The target was the phage recombination protein Bet.

Target sequence: MTELQETTTTDLSIRQDQHGFNDMQVAALKQLGVQANNPADIQVFFHQAKATGLDPFKREIYMITRKGKPTIQTGIDGFYKIADRVSRATGGTWGISETLWCGPDGQWADVWLQSGPPSAAKVTVERNGAKFTTVAVFSEYQAEGPLWQKMPARMIAKCAEALAIRKAFPDSLSGLYTSEEMEQADNPAPQHRPRRVAQPARGGGQLPPPEQSEAPSQGIDWEDALSTATSQPEVAHLVSLMKQEGVPSDDPAMRVARDVWRNLPAQAPEDTGEIVEQEG

Starting minibinder sequence: MRFILRSEDGERVFDDLEDFLFHINVNYGDLSPLRRQVILKVSEAIKKVYEEESDSYRNGTIRTLSGEVLVKAGIEKRGDELTVDLELFMR

Co-folded model of the target and the binder:
Amino acid sequence: MTELQETTTTDLSIRQDQHGFNDMQVAALKQLGVQANNPADIQVFFHQAKATGLDPFKREIYMITRKGKPTIQTGIDGFYKIADRVSRATGGTWGISETLWCGPDGQWADVWLQSGPPSAAKVTVERNGAKFTTVAVFSEYQAEGPLWQKMPARMIAKCAEALAIRKAFPDSLSGLYTSEEMEQADNPAPQHRPRRVAQPARGGGQLPPPEQSEAPSQGIDWEDALSTATSQPEVAHLVSLMKQEGVPSDDPAMRVARDVWRNLPAQAPEDTGEIVEQEG
Amino acid sequence: MRFILRSEDGERVFDDLEDFLFHINVNYGDLSPLRRQVILKVSEAIKKVYEEESDSYRNGTIRTLSGEVLVKAGIEKRGDELTVDLELFMR
């Protein structure tokens, strides 16, 4: 016996002399939901994990394979870890010296207690006495996830942190982005908050009538519209409109919608290349 | 079989798979092509778990190419119940 397997269960760290994941590490990655269709993608992931010093077995870095295209990301904690490692290796120091928020009036405060989201966050990172200050504007970074709704001040601050830390450590963090920053990078345009999603009907034409909070849709024959639907997603869209127009859940049109939906073919997910699945 | 949806909107119970899938698709999948694609993938995963003959569990995350999380879903079939824990980041 040359080596104990327990190093792979308690310390799955990539060793300096490795040129790829060993069999135990590959097995551990599969249990963590890392999947690749191409051995080269696993090798790219190995190189990035080794170069950054982030531990894929602790989820400090991860790979999302999208139809054969790897995307490698980390959380903000991965940035902290790289900054610590580089600073120790060079005998330097680093830290986040200031986090500020402002509202629409532009007055910066070191705590956000107001009921709405801040307008921006400003973060200063210091490295070896040099200051790197960045601002993240909320409207440019916000995403539609529940974390952005529950803790918008924290989320926008993390975006500003990522910007500042990347500026402070350009050699180590060039080309690496945090998941916190990237949550907004693929927001549908415009934002998912246009009046169409949450709006009462506004305006005429093909828009739903405005301000019919409890009345059925005026003049729309929902059963006829549903009868012409050709796909299950089209039915789901029509039902969303019916609910927005105040059609009650026990309305005969809702039963028609369920019947039509059940009789239309299921639509398989389209392979647009825009999303990836990660098991785990 | 009972179908249980757990989300930030609360817990809902259904007694039919098609009604369960209809609800999920109506409430989460109708706003954009991206959302439709995501919810169809969740629906497909639910069907696969439903079709297992024994108890089974899957969980996973759907992300954009840039790494933005869109959905986290846990799907468990246990006995006469199928439970979906759904976290949506793409509202």

All structures were computed rather than measured, so every effect on binding is a prediction.

## Round 1: Glu68 to Met

The binder's Glu68, a loop residue with no consistent target contact, was mutated to Met. Computed binding went down relative to the starting design, which remained the incumbent. The variant could not be placed reliably on the target, leaving no contacts to explain the loss.

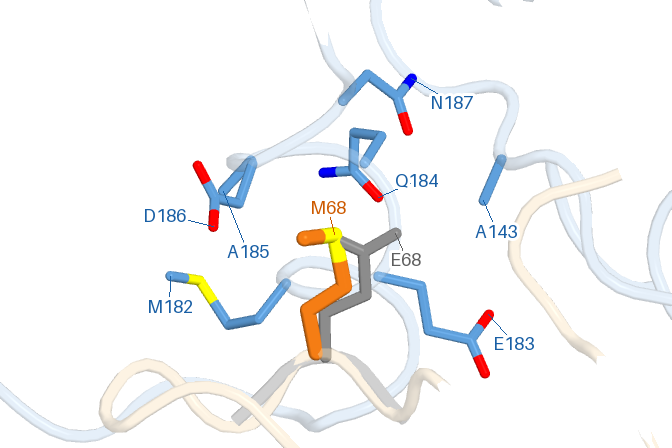
Glu68 to Met overlaid on the earlier pose, with the old side chain in gray, the new in orange, and target residues Ala143 and Met182 through Asn187 in blue. Here and below, any dashes link polar atoms that lie close in one sampled model; the discussion ignores those that don't recur across predictions.

## Round 2: Glu68 to Arg

The same non-contacting Glu68 was changed to Arg, reversing its charge. The variant ranked about level with the incumbent and was not kept. Arg68 found no lasting partner either, and the binder's Leu65 lost its contact with target Gly273 at no apparent cost.

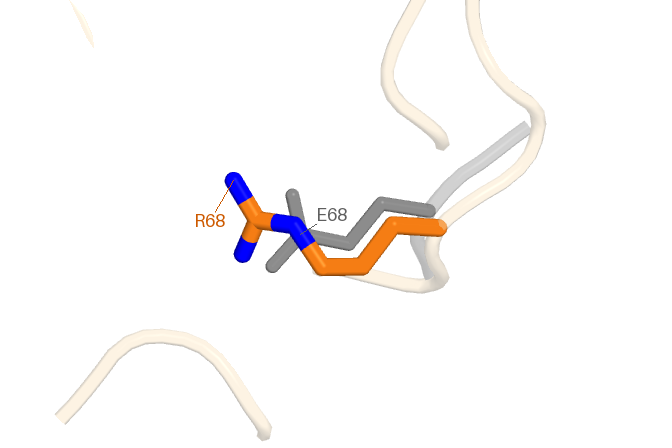
Glu68 to Arg, with no target residue near enough to be drawn.

## Round 3: Gln37 to Leu

In helix 2 of the binder, Leu replaced Gln37, which hydrogen-bonded to target Thr272 and the Glu270 backbone and lay against Thr272 and Ile275. The calculation disfavored the mutation, and it was dropped. No dependable pose emerged, so the cause is uncertain, although a leucine side chain cannot supply the amide's hydrogen bonds.

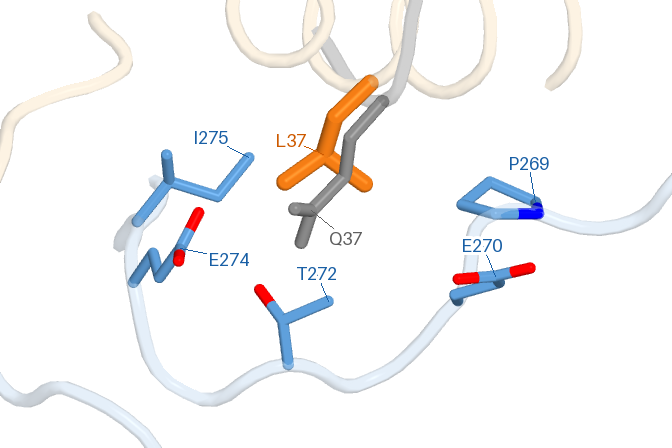
Gln37 to Leu overlaid on the earlier pose, near target Glu270, Thr272 and Ile275.

## Round 4: Leu40 to Trp

Leu40, a helix 2 residue resting on target Pro269, was mutated to Trp. Computed binding rose sharply, and the variant became the incumbent. In a shifted pose, Trp40 retained Pro269 and also reached target Gln232, Pro233, Ala266 and Ala268. The broad indole, well suited to lying against proline rings, probably covered a surface that leucine was too small to span.

Elsewhere, the binder's Arg36 engaged target His237, and its Val26 backbone hydrogen-bonded to target Lys243. Binder residues Gln37, Lys41 and Leu65 lost their contacts with target Glu270, Pro269 and Gly273, respectively.

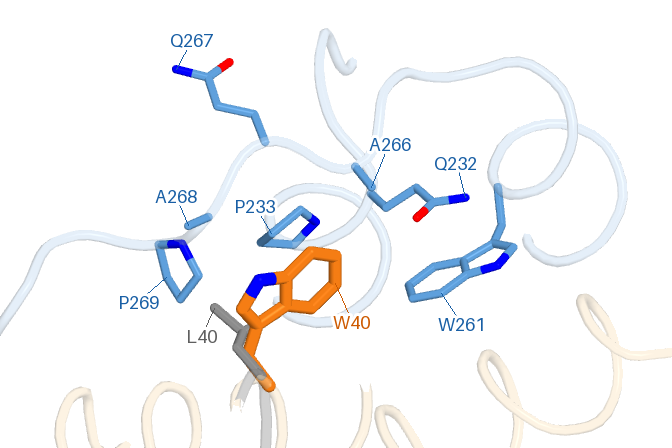
Leu40 to Trp in the new pose, among target Gln232, Pro233, Trp261, Ala266, Ala268 and Pro269.

## Round 5: Lys47 to Arg

Farther along helix 2, Lys47, which only grazed target Gln232 and Ala266, was exchanged for Arg. This variant was expected to be a stronger binder and was carried forward. Arg47 hydrogen-bonded to Gln232, while the binder's Leu31 gained contact with target Gln244, and its Trp40 with target Trp261. Since the charge was unchanged, the benefit may have come from the guanidinium group's longer reach and additional hydrogen-bond donors.

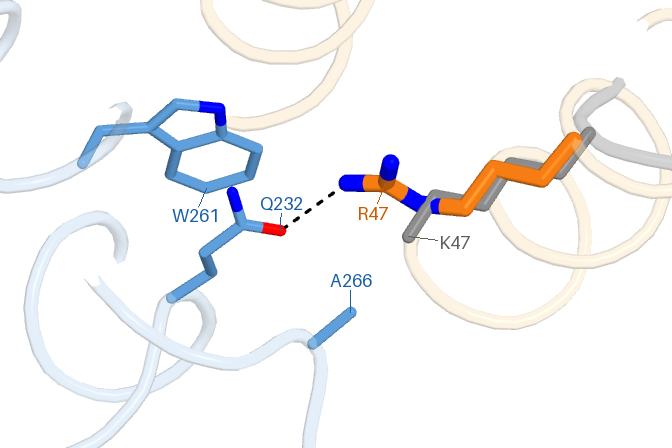
Lys47 to Arg, with target Gln232, Trp261 and Ala266.

## Round 6: Gln37 to Arg

The binder's Gln37 was mutated to Arg. In the incumbent, it hydrogen-bonded to target Asp271 and Thr272 and packed against both and Ile275. The variant ranked worse and was set aside. Arg37 still touched Thr272 and formed a salt bridge with target Glu274, but the earlier hydrogen bonds were gone. Together with the Leu result, this suggested that the target loop preferred a compact polar amide to either a hydrocarbon or a long cation.

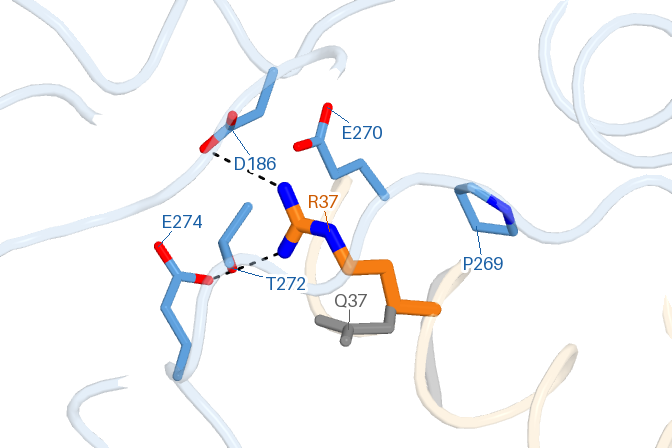
Gln37 to Arg, near target Pro269, Glu270, Thr272 and Glu274.

## Round 7: Lys41 to Tyr

Tyr replaced Lys41 of helix 2, which lay along target Ile275 and Glu277 and formed a salt bridge with the latter. The mutation was computed to be highly unfavorable, so Lys41 stayed. Tyr41 kept only the Ile275 contact. The neighboring Trp40 gained a hydrogen bond to the target's Ala266 backbone but parted from Gln232, Pro233 and Trp261. Both the missing charge pair and the disturbed tryptophan packing probably contributed.

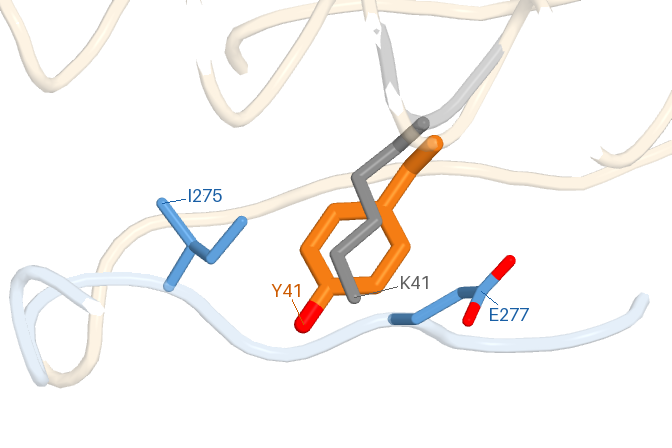
Lys41 to Tyr, beside target Ile275 and Glu277.

## Round 8: Leu65 to Ser

The binder's loop residue Leu65, which met target Glu274 through packing and a backbone hydrogen bond, was changed to Ser. Computed binding fell, and the incumbent stood. The backbone bond survived, but the packing was lost, as was that between binder Leu31 and target Gln244. Serine was presumably too small to cover Glu274, and a new salt bridge from binder Arg58 to target Glu279 did not compensate.

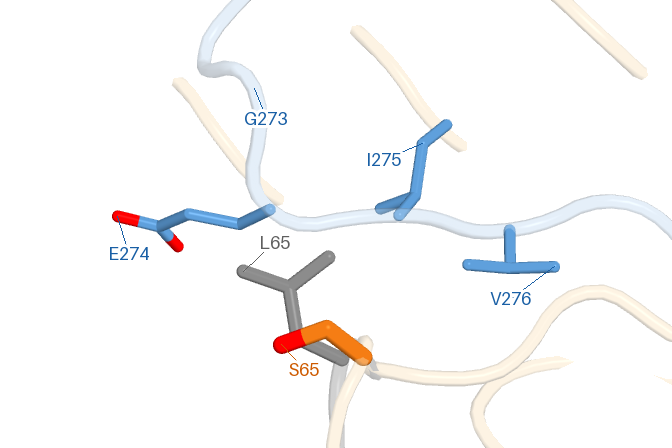
Leu65 to Ser, alongside target Gly273 through Val276.

## Round 9: Arg36 to Gln

Arg36 of helix 2, which hydrogen-bonded to target His237 and leaned against it, was mutated to Gln. The calculation favored this variant, making it the incumbent. Gln36 preserved the hydrogen bond without the packing, and binder Arg58 paired with target Glu279. A shorter, neutral partner may suit the histidine, but the contacts do not settle the cause, since the same Arg58 pairing had accompanied a loss in round 8.

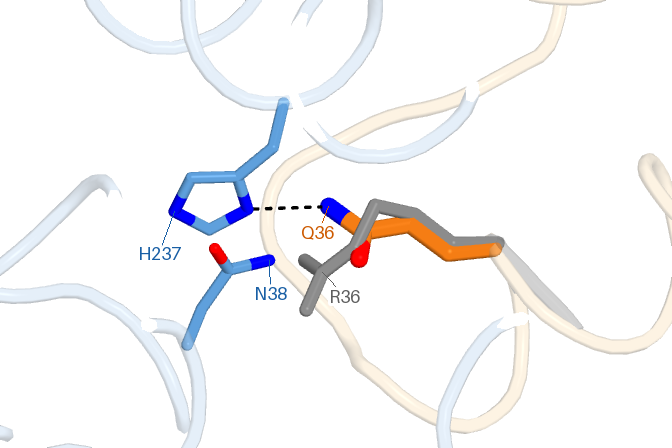
Arg36 to Gln, with target Asn38 and His237.

## Round 10: Arg63 to Tyr

In strand 3 of the binder, Tyr replaced Arg63, which shared a backbone hydrogen bond with target Val276 and also hydrogen-bonded to Gln278. Computed binding was essentially unchanged, and Arg63 was retained. Tyr63 kept the backbone pairing and rested against Gln278, apparently trading a polar contact for packing of similar value.

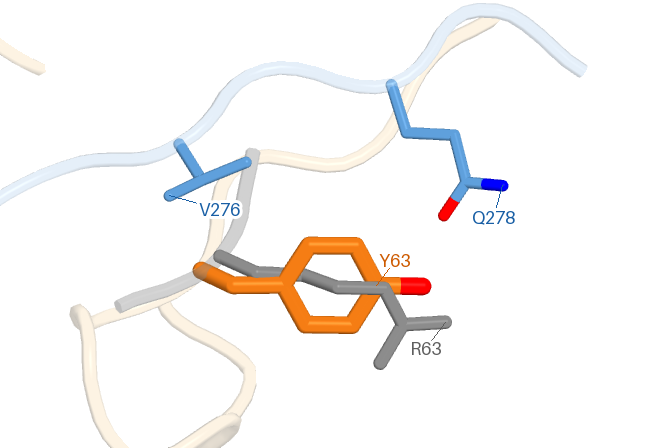
Arg63 to Tyr, next to target Val276 and Gln278.

## Round 11: Lys41 to Arg

The binder's Lys41, still touching target Ile275 and salt-bridged to Glu277, was changed to Arg. The result was expected to be a weaker binder and was not adopted. Arg41 nevertheless kept these contacts and added a salt bridge to target Asp271, while binder Trp40 lost touch with target Trp261. As with Tyr, a bulkier group here may have unsettled the adjacent tryptophan, so positive charge alone seemed insufficient.

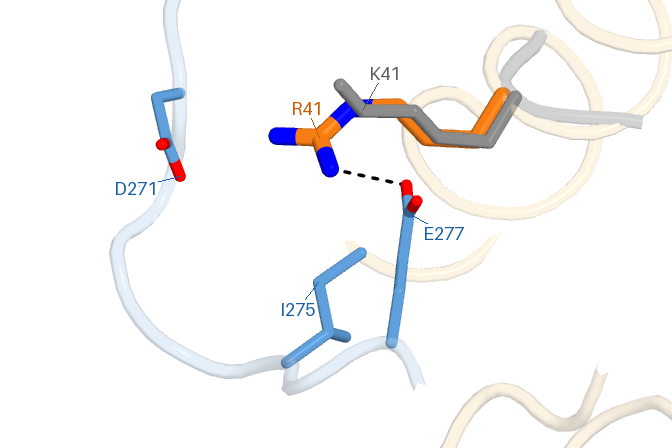
Lys41 to Arg, with target Asp271, Ile275 and Glu277.

## Round 12: Asn59 to Asp

Asn59 of strand 3, which sat against the target's terminal Gly280 and paired with its backbone, was mutated to Asp. The calculation was indifferent, and the incumbent was kept. Asp59 preserved these contacts and added a hydrogen bond to Gly280, while binder Leu31 reached target His237. An extra bond at a potentially mobile chain end may be worth little.

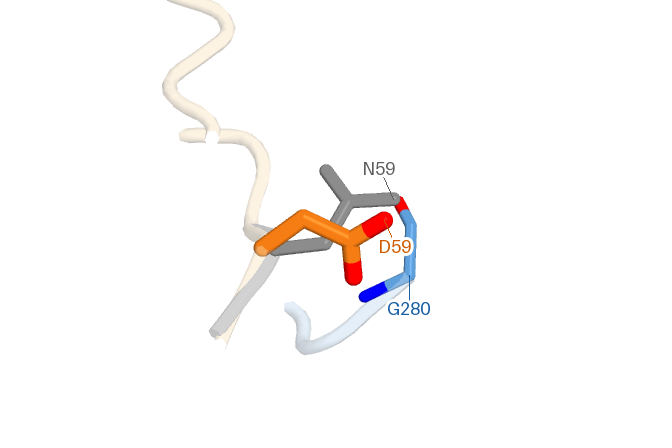
Asn59 to Asp, beside target Gly280.

## Round 13: Arg58 to His

His was substituted for Arg58, the strand 3 residue salt-bridged to target Glu279. The two designs ranked about equally, and Arg58 stayed. His58 only brushed Glu279, implying that the salt bridge contributed little, as is common for charge pairs exposed to water.

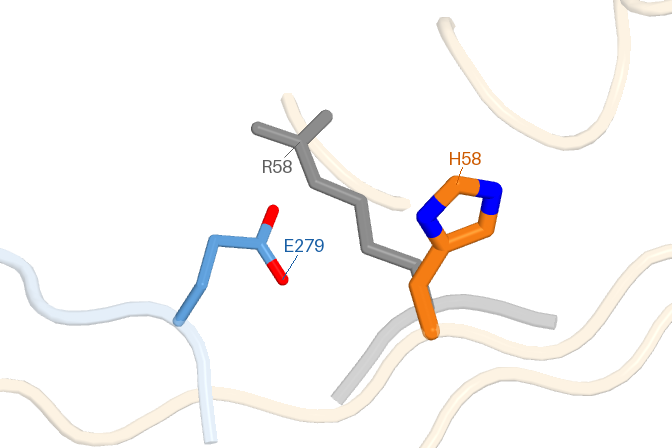
Arg58 to His, near target Glu279.

## Round 14: Asn59 to Ser

The binder's Asn59, with its packing and backbone bond to target Gly280, was shortened to Ser. Computed binding held steady, and the mutation was not retained. Ser59 kept only the backbone bond, and binder Arg58 lost its salt bridge to target Glu279. Because Asn, Asp and Ser fared alike, the main chain probably mattered most here.

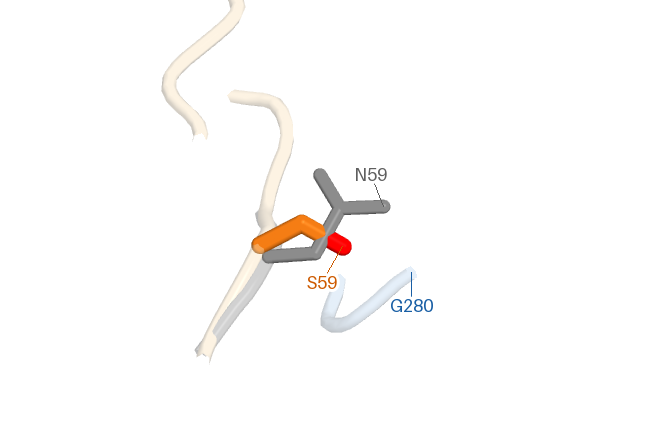
Asn59 to Ser, with target Gly280.

## Round 15: Gly60 to Ile

Gly60 of strand 3, in marginal contact with target Gln278, Glu279 and Gly280, was mutated to Ile. The change was computed to be neutral, leaving the incumbent in place. Ile60 merely skimmed target Glu277 and Gln278, so its bulk apparently found little to cover. New contacts from binder Val38 to target Ile275 and from binder Arg58 to target Glu277 brought no evident benefit.

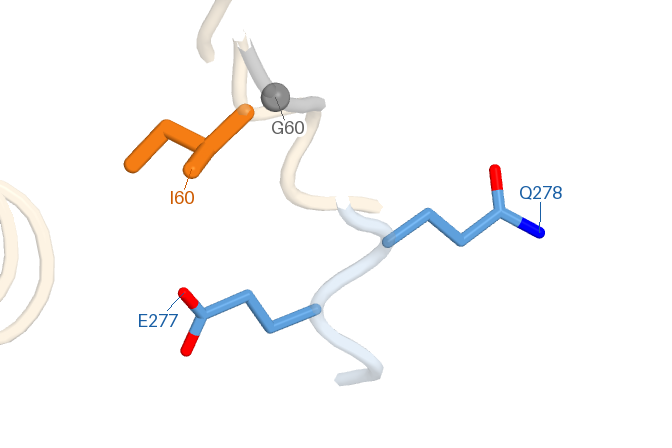
Gly60 to Ile, near target Glu277 and Gln278.

## Round 16: Leu70 to Lys

In strand 4 of the binder, Lys replaced Leu70, which made only glancing contact with target Ile275. Computed binding dropped steeply, and the variant was rejected. Lys70 had no stable target partner. The binder's Gln37 lost its packing and backbone hydrogen bond with target Thr272, and its Lys41 no longer packed against Glu277, although binder Asp19 gained a salt bridge to target Arg258. The charge may have disrupted nonpolar packing within the binder that positioned helix 2.

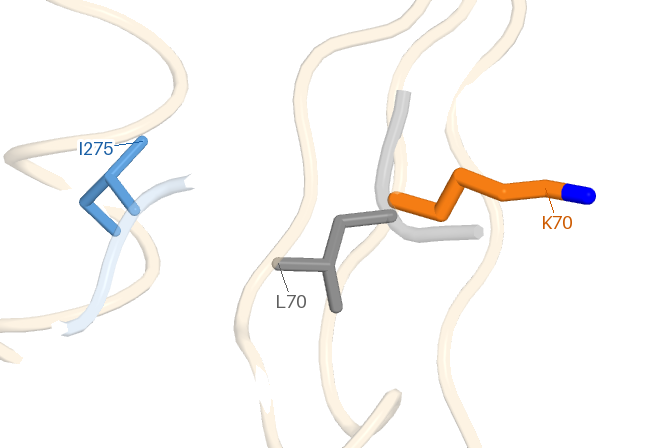
Leu70 to Lys, with target Ile275.

## The resulting design and the target's preferences

The best design combined Leu40 to Trp, Lys47 to Arg and Arg36 to Gln, all in helix 2. It ranked far better than the start, and its interface was predicted with confidence.

Final sequence: MRFILRSEDGERVFDDLEDFLFHINVNYGDLSPLRQQVIWKVSEAIRKVYEEESDSYRNGTIRTLSGEVLVKAGIEKRGDELTVDLELFMR

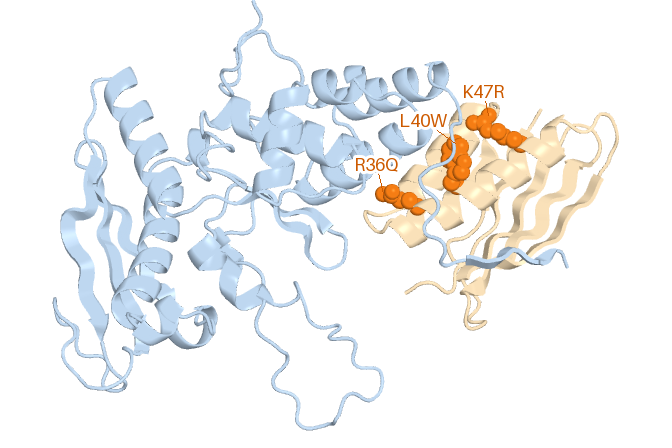
The final complex, with the target in pale blue, the binder in pale orange, and binder side chains Gln36, Trp40 and Arg47 as orange spheres.

The predictions favored a binder whose helix 2 offered a large aromatic at position 40 to the target surface around Pro233, Trp261 and Pro269. Around it, they preferred Gln36 for target His237, Gln37 for Asp271 and Thr272, Lys41 for Glu277, and Arg47 for Gln232. In helix 1, Phe22 lay against target Val239 and Trp261, and Asp16 and Asp19 paired with target Arg262, though these positions were never varied.

Strand 3 of the binder held the target's tail largely through backbone hydrogen bonds and tolerated the mutations tried at 58, 59, 60 and 63, whereas Leu was preferred at 65 and 70. On the calculations' evidence, the changes to avoid were replacing the amide at 37, exchanging Lys41 for a bulkier residue, shortening Leu65 to Ser, introducing Met at 68, and placing a positive charge at 70.